# Nanobody variants against a Pseudomonadota peptidase domain protein

The target was a peptidase domain protein from Pseudomonadota.

Target sequence, possibly a single domain: MKHLILPFVCLLALPAAADSDQDRARDALARGEILPLSTILARIEADVAGRVIEVDYDEDDGRFIYEIEMLLFDGRLLELEIDAQTGVIIDSEYEDDD

Starting nanobody, numbered sequentially along the chain: EVQLVESGGGVVQPGGSLRLSCAASGFTISKYNVYWYRQAAGIERELIASILTEGIITYVDSVKGRFTISRDNSENTMYLQMNSLRAEDTGLYYCASAPPGFKPGSGKGTYWGQGTLVTVSS

A model of the two together, with the target as the first chain:
Amino acid sequence: MKHLILPFVCLLALPAAADSDQDRARDALARGEILPLSTILARIEADVAGRVIEVDYDEDDGRFIYEIEMLLFDGRLLELEIDAQTGVIIDSEYEDDD
Amino acid sequence: EVQLVESGGGVVQPGGSLRLSCAASGFTISKYNVYWYRQAAGIERELIASILTEGIITYVDSVKGRFTISRDNSENTMYLQMNSLRAEDTGLYYCASAPPGFKPGSGKGTYWGQGTLVTVSS
């Protein structure tokens, strides 16, 4: 039995950053430099027992990164960093939810 | 001194297999996320596989089912087993490592090997 699963109490959805990230992601997709976000989300939701609660896009050192936060069905929060060009998960971090 | 040294490249026929090794020195590979990249002539280096410190493994679609990344912590070495090789797999193969919290790339915190050439040709 999951202890203290408060839906979205962490409130990690950050829409303001999504507007800027959406513009950059849209431009990169139009240039053929990244996979569509819908493709990435479908793969993650098929493979990870949880729900996507936040999506950010980042460009760092010429790297296109999807940053995806998952609320796992066991109640933990998992952040994934995914190379947007290939769909490869390049880092992950569990977030504490005291 | 921190180094990654790839080995195991060579010439192989389509359908063949190769095993690449990436030996780490100067750091403990089990504390790092580790990656394989490849670079075909005239193309930017492509990330093809990862294994994270907690054991999460992913592959790009073009190699999934044919390539297997692994890590032997007692040998401080990462491997890429390549089966069912195709002509389009030809290229320089690089191993890379970065600590958790850092994105792999040309930036700070990424260690790169020198590359080992794989040629798939009849």
């Amino acid at each position: 039995m999951k202890h203290l699963i408060l839906p979205f109490v962490c409130l990690l959805a950050l829409p303001a950053a999504a507007d800027s990230d959406q513009d950059r992601a849209r431009d990169a997709l139009a240039r053929g430099e990244i996979l569509p976000l819908s493709t990435i989300l479908a793969r993650i939701e098929a493979d990870v027992a949880g729900r996507v609660i936040e999506v950010d896009y980042d460009e760092d050192d010429g790297r296109f990164i999807y940053e995806i936060e998952m609320l796992l069905f066991d109640g933990r929060l998992l952040e994934l960093e995914i190379d947007a060009q290939t769909g490869v998960i390049i880092d992950s971090e569990y977030e504490d939810d005291d | 001194e921190v180094q990654l040294v790839e080995s195991g490249g060579g010439v192989v026929q389509p359908g063949g297999s190769l095993r690449l090794s990436c030996a780490a020195s100067g750091f403990t590979i089990s504390k790092y996320n580790v990656y394989w990249y490849r670079q075909a002539a005239g193309i930017e280096r492509e990330l093809i596989a990862s294994i994270l410190t907690e054991g999460i493994i992913t592959y790009v679609d073009s190699v999934k089912g044919r390539f297997t990344i692994s890590r032997d912590n007692s040998e401080n070495t990462m491997y890429l087993q390549m089966n069912s090789l195709r002509a389009e797999d030809t290229g320089l193969y690089y191993c890379a490592s970065a600590p958790p919290g850092f994105k792999p790339g040309s930036g700070k915190g990424t260690y790169w090997g020198q590359g080992t050439l794989v040629t798939v040709s009849s």

All structures and binding outcomes described here were computed rather than measured.

## CDR3 and the neighbouring CDR2

Design 1 changed P to E at position 104 of the binder, a substitution predicted to be neutral. P104 had rested against target I90 and hydrogen bonded through its backbone to target R63. E104 kept the I90 contact and met R63 with a salt bridge instead, perhaps an even trade. The starting nanobody remained the running best.

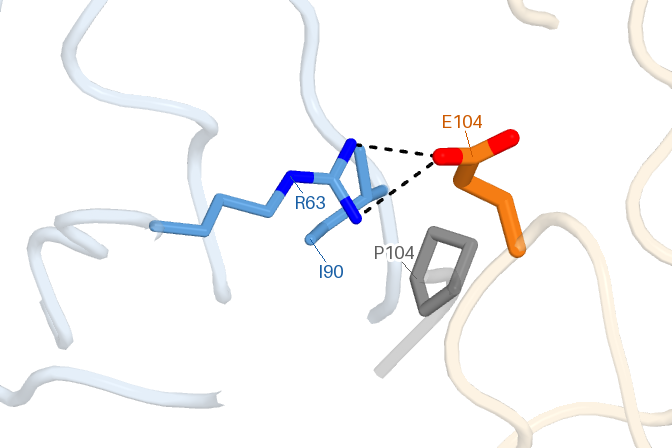
P to E at position 104, with the old side chain in gray, the new one in orange and target R63 and I90 in blue. Each close-up shows one of several predicted models, with close polar atoms joined by dashes; the text goes by what most predictions agree on, which may be fewer bonds.

Design 2 combined S to T at position 50 with G to Y at position 105. It was predicted to bind better and became the running best. T50 preserved the hydrogen bond to the backbone of target I89 and added contact with V88. Whereas G105 had no lasting partner, Y105 lay against target D60, R63 and I90, although binder P104 lost its backbone bond. The added aromatic surface plausibly helped, but neither substitution was tested alone.

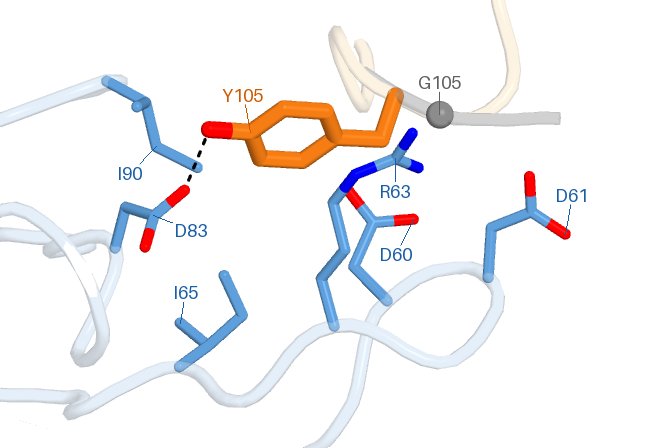
G to Y at position 105, with target D60, R63, D83 and I90.

Design 3 changed L to Y at position 52 and G to A at position 101, and predicted affinity fell sharply. L52 had fitted against target I89, D91 and S92, while the backbone of binder G101 bonded to D91. The variant could not be placed reliably on the target, so crowding by the larger side chains was only a possible explanation.

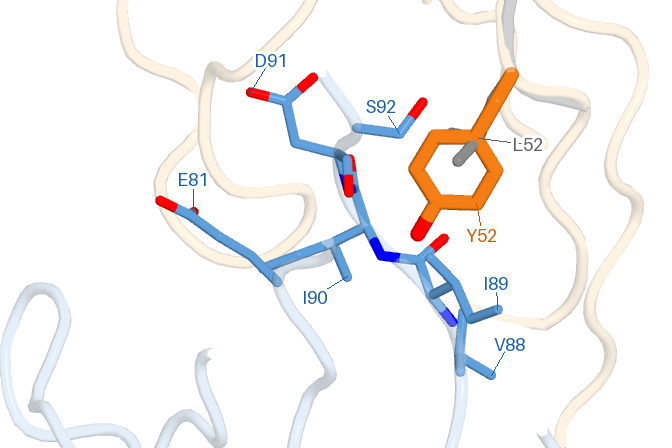
L to Y at position 52, overlaid on the earlier pose, with target I89, D91 and S92.

Design 4, with T to M at position 50, P to K at position 100 and Y to E at position 105, was a much poorer predicted binder. No dependable binding mode emerged. Binder P100 had only grazed the target, but methionine removed the hydroxyl near target I89, and glutamate replaced a ring with a negative charge near target D60. Any of the three could have contributed.

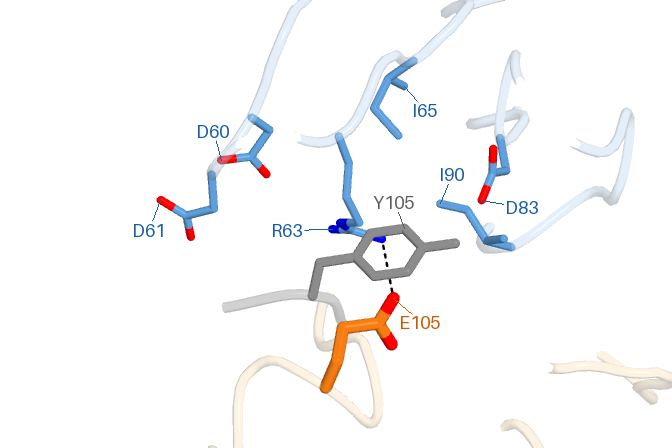
Y to E at position 105, with target D60, D61, R63 and I90.

Design 5 paired P to Y at position 100 with Y to S at position 105 and was predicted to bind far worse. Its placement was likewise uncertain. Serine is uncharged, so repulsion could not be a general explanation at position 105. Loss of the ring from target D60, R63 and I90 fitted both designs, though both also removed a proline that may have shaped the loop.

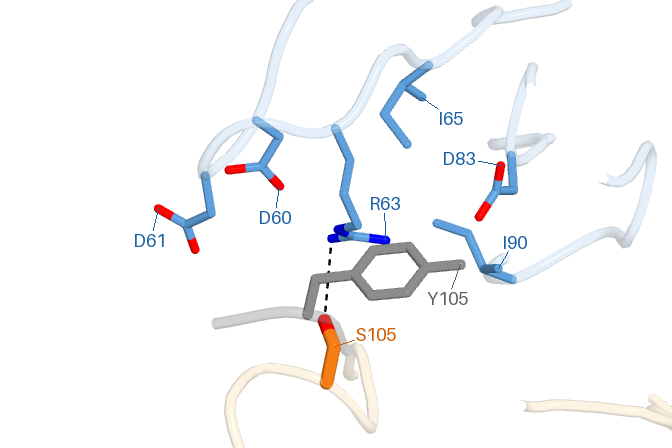
Y to S at position 105, beside target D60, R63 and I90.

## The acidic patch and the strand beside it

In design 6, K to R at position 103 raised predicted affinity and was carried into the running best. In design 2, K103 had merely brushed target D60. R103 formed salt bridges with target D58, D60, E67 and E81 and leaned on I65. Since the charge was unchanged, the gain probably came from the broad guanidinium group, which can engage several carboxylates at once.

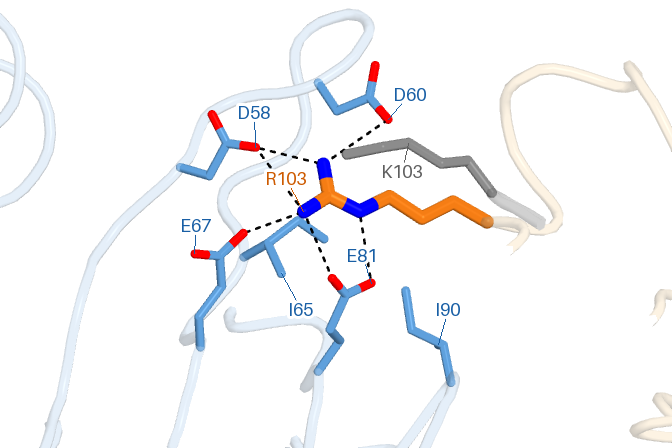
K to R at position 103, with target D58, D60, I65, E67 and E81.

Design 7 introduced Y to G at position 59, G to H at position 101 and R to P at position 103, a combination predicted to be deleterious. Position 59 stayed marginal to the interface. H101 kept the backbone bond to target D91, bonded to the S92 backbone and touched E93. P103, however, made no persistent contact, and the lost salt bridges probably outweighed those additions.

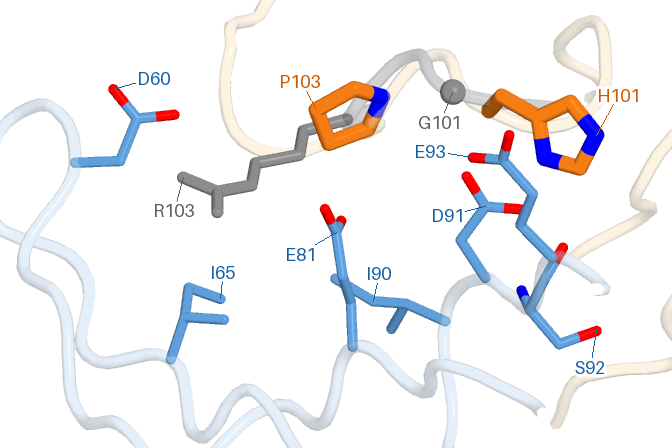
R to P at position 103 and G to H at position 101, with target D60, E81, D91, S92 and E93.

Design 8 changed G to T at position 101 and R to S at position 103, and was predicted to bind much worse. T101 retained the backbone bond to target D91, while S103 offered only a hydrogen bond to target D60. A short, neutral side chain seemed unable to serve the acidic patch, although replacing the flexible glycine may have carried its own cost.

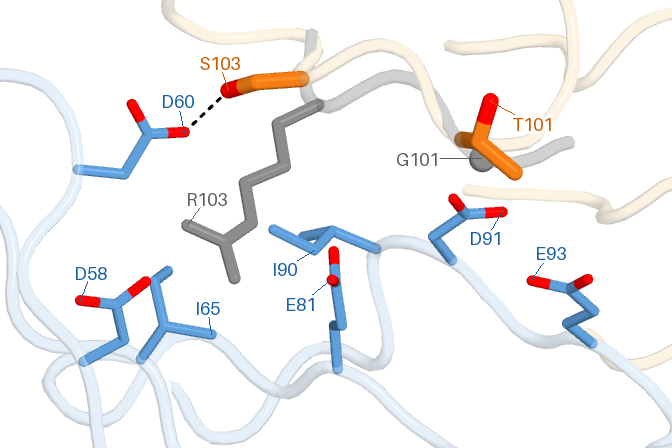
R to S at position 103 and G to T at position 101, with target D58, D60, E81 and D91.

With L to Q at position 52 and R to S at position 103, design 9 showed a steep fall in predicted affinity. It yielded no trustworthy complex. Besides giving up the arginine, it put a polar amide where leucine had lain against target I89 and D91, which may have weakened two parts of the interface together.

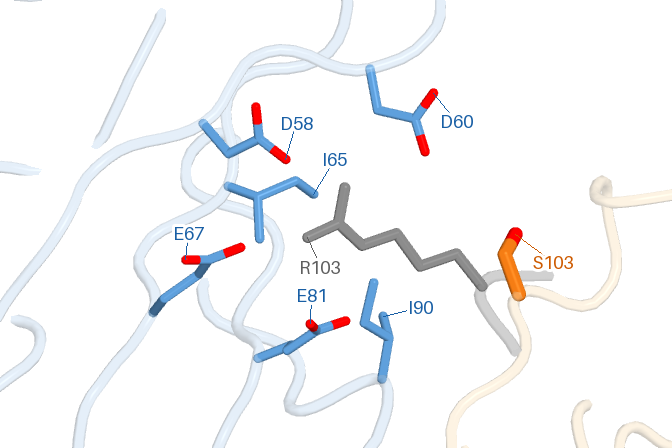
R to S at position 103, superimposed on the earlier pose, with target D58, D60, E67 and E81.

Design 10 combined N to A at position 33, in CDR1, with Y to E at position 105, and was a far poorer predicted binder. Its orientation on the target was unresolved. Alanine could not reproduce the hydrogen bond from binder N33 to target D91, and glutamate lacked the ring that had covered target R63 and I90. The two effects could not be separated.

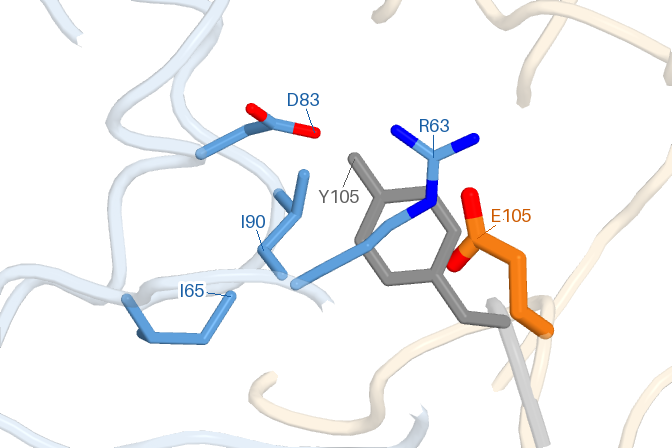
Y to E at position 105, overlaid on the earlier pose, with target R63, I65, D83 and I90.

Design 11 carried only L to Y at position 52, which was predicted to be strongly deleterious. Leucine had sat against target I89 and D91, and with tyrosine no credible arrangement was found, suggesting too little room for a rigid ring. This substitution alone could therefore have accounted for the result of design 3.

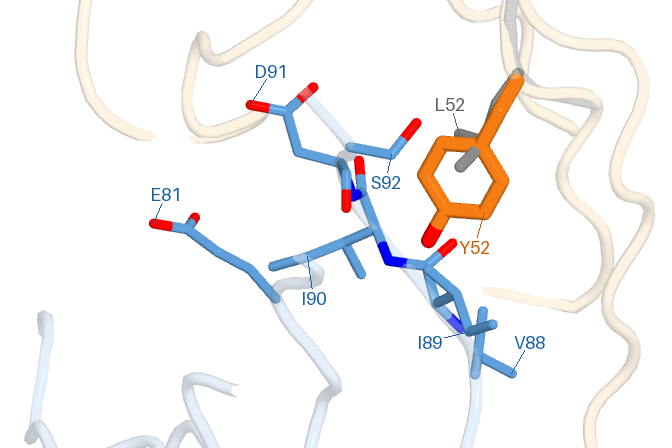
L to Y at position 52, laid onto the earlier pose, with target V88 through S92.

## Contacts around target V88 to D91

Design 12 changed T to S at position 58, was predicted to bind better and replaced design 6 as the running best. Both residues touched target V88 and I89 and hydrogen bonded to the I89 backbone. Nearby, binder T50 lost contact with V88, and binder L52 shifted from target I89 to S92. Removing a methyl group may have eased the fit, but the contacts did not clearly explain the gain.

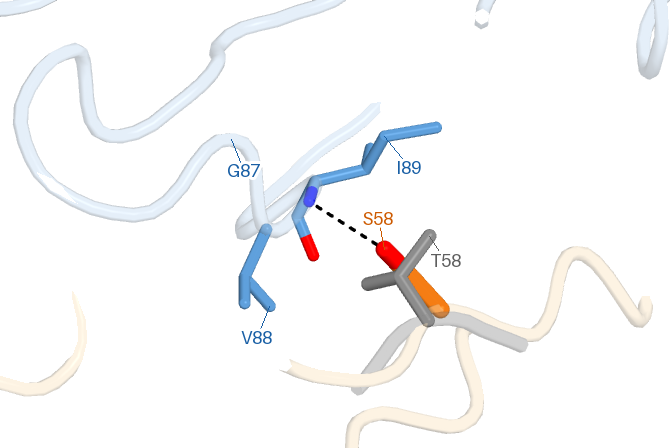
T to S at position 58, with target G87, V88 and I89.

Predicted affinity fell in design 13, which changed R to T at position 103. Threonine hydrogen bonded to target D60 and still touched I90, but the salt bridges across the acidic patch disappeared. Binder Y105 also traded its contacts with target D60 and D61 for a bond to D83. This single substitution supported the value of a long, positively charged side chain here.

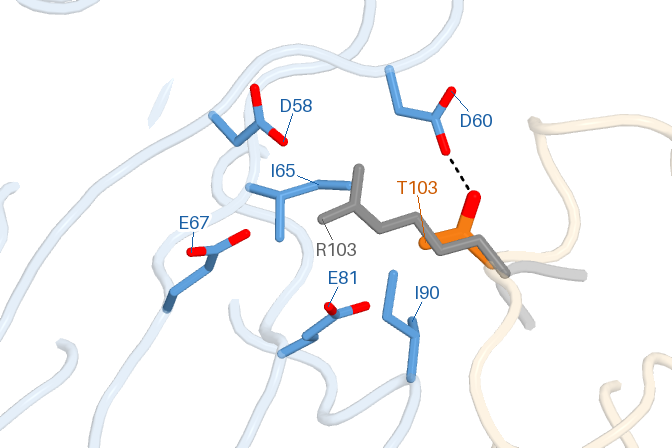
R to T at position 103, with target D58, D60, E67, E81 and I90.

Design 14, with S to R at position 58, was predicted to bind far worse. No reliable complex was obtained. Serine had sat close enough to bond to the backbone of target I89, in a space probably too tight for arginine. The residue that suited the acidic patch was thus not useful everywhere on this acidic target.

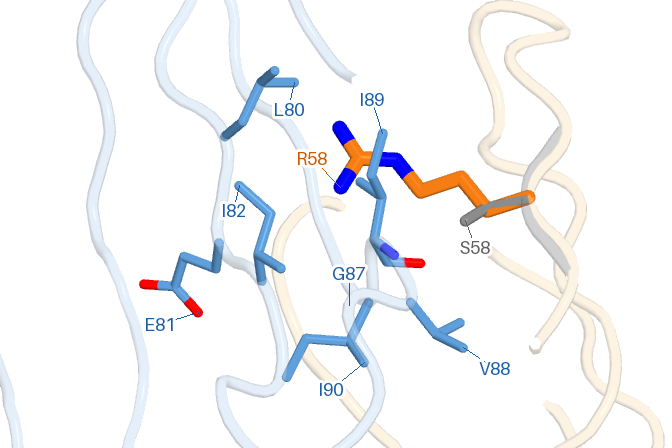
S to R at position 58, superimposed on the earlier pose, with target E81, V88 and I89.

Design 15 restored two starting residues, through T to S at position 50 and S to T at position 58, and was a poorer predicted binder. Both positions kept their bonds to the backbone of target I89, while binder Y105 exchanged target D60 for D83. The direct contacts revealed little, but the result agreed with the preference for S58 seen in design 12.

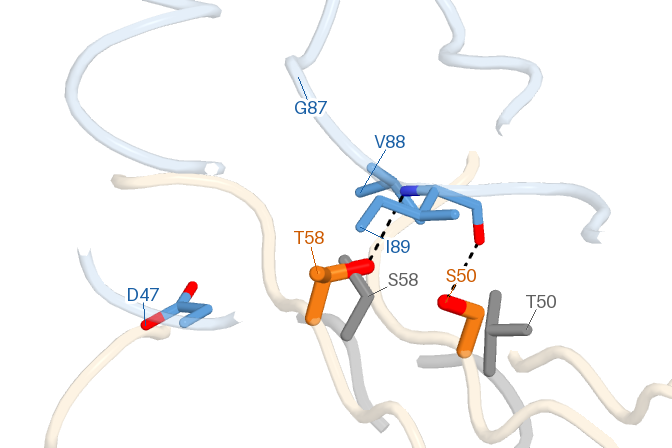
S to T at position 58 and T to S at position 50, with target D47, G87, V88 and I89.

In design 16, N to M at position 33 was predicted to be deleterious. Methionine still touched target D91 but could not donate the hydrogen bond that asparagine had supplied, and contacts shifted at binder L47, L52 and Y105. A nonpolar side chain was probably a poor partner for that carboxylate.

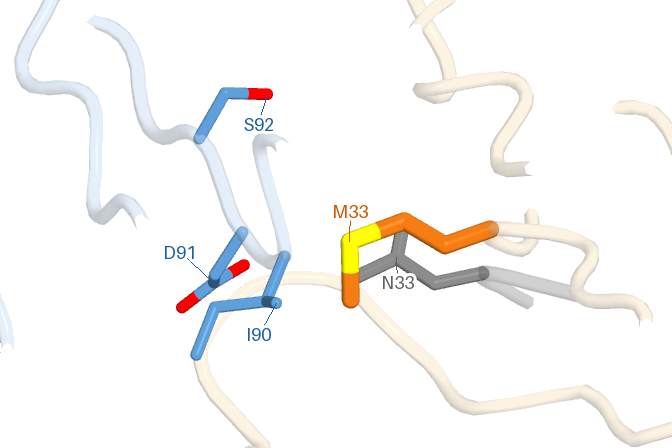
N to M at position 33, with target I90, D91 and S92.

## CDR2 and the edge of the site

Design 17 brought together T to S at position 50, E to T at position 54 and A to T at position 98. Predicted affinity rose, and all three entered the running best. S50 kept the bond to the backbone of target I89, and T98 had no stable target contact. Like the glutamate before it, T54 bonded to target S92 and rested against S92 and Y94. Binder L52 gained contact with target I89 and I90, and binder L47 with D83, while Y105 lost its bond to target D60. Shedding a negative charge near an acidic target may have helped, but no substitution could be credited individually.

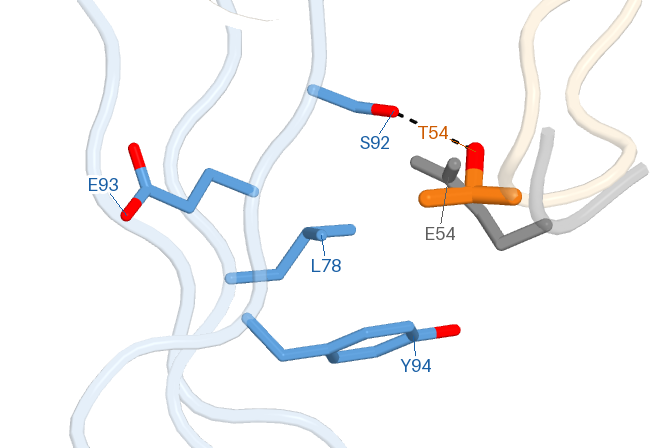
E to T at position 54, with target L78, S92, E93 and Y94.

Design 18 changed S to Y at position 50 and Y to T at position 59, and was a much poorer predicted binder. Its binding geometry was left uncertain. Binder Y59 had only skimmed target V88, whereas S50 bonded directly to the I89 backbone. Excess bulk at position 50 was a plausible cause, though a structural role for Y59 could not be excluded.

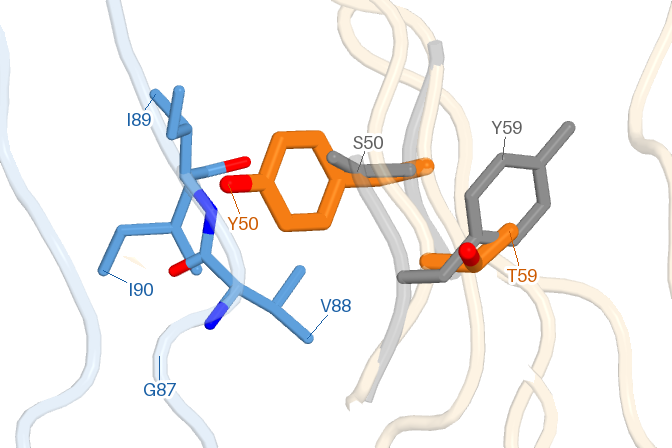
S to Y at position 50 and Y to T at position 59, overlaid on the earlier pose, with target G87 through I90.

Design 19 changed I to L at position 56 and left predicted affinity essentially unchanged. Both isomers made only glancing contact with the target around L78, L80 and S92, which probably explained the indifference. The substitution was not retained.

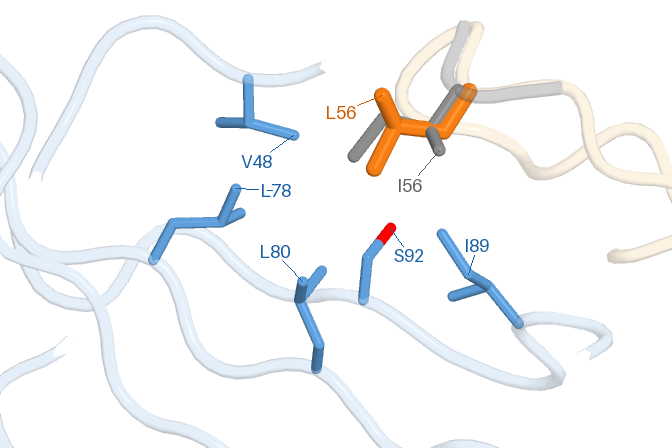
I to L at position 56, with target V48, L78, L80, I89 and S92.

## The interface as a whole

Design 17 was the best overall, with a confidently modelled interface and a predicted affinity far above that of the start. It differed from the start by E to T at position 54, T to S at position 58, A to T at position 98, K to R at position 103 and G to Y at position 105.

Its sequence was: EVQLVESGGGVVQPGGSLRLSCAASGFTISKYNVYWYRQAAGIERELIASILTTGIISYVDSVKGRFTISRDNSENTMYLQMNSLRAEDTGLYYCASTPPGFRPYSGKGTYWGQGTLVTVSS

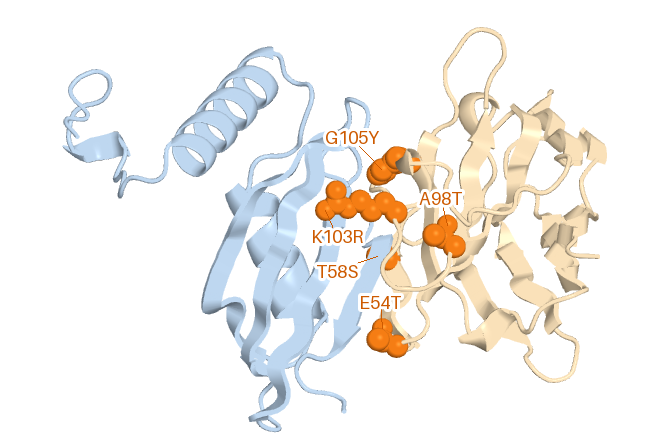
The whole final complex, with the target in pale blue, the binder in pale orange and the side chains that differ from the start as orange spheres.

Along the target stretch from V88 to Y94, the predictions favored compact binder side chains, many able to form hydrogen bonds. Serine at position 58 and serine or threonine at position 50 met the I89 backbone, leucine at position 52 covered I89 to S92, and threonine at position 54 met S92 and Y94. Binder N33 and the G101 backbone engaged target D91, while binder Y35 bonded to the I90 backbone.

In CDR3, the predictions favored arginine at position 103 for target D58, D60, E67 and E81. Tyrosine at position 105, over target R63, I65, D83 and I90, also appeared preferable, although it was only ever changed alongside other residues. In the unvaried framework, binder E44, D61 and K64 formed salt bridges with target R43, D47 or R63.

The predictions disfavored tyrosine at position 52, arginine at position 58, methionine at position 33 and short, neutral residues at position 103. With less certainty, they also argued against bulk at position 50 and against removing Y105. Overall, they favored a binder that lay close along the target's strand backbone and extended an arginine into the adjoining acidic patch.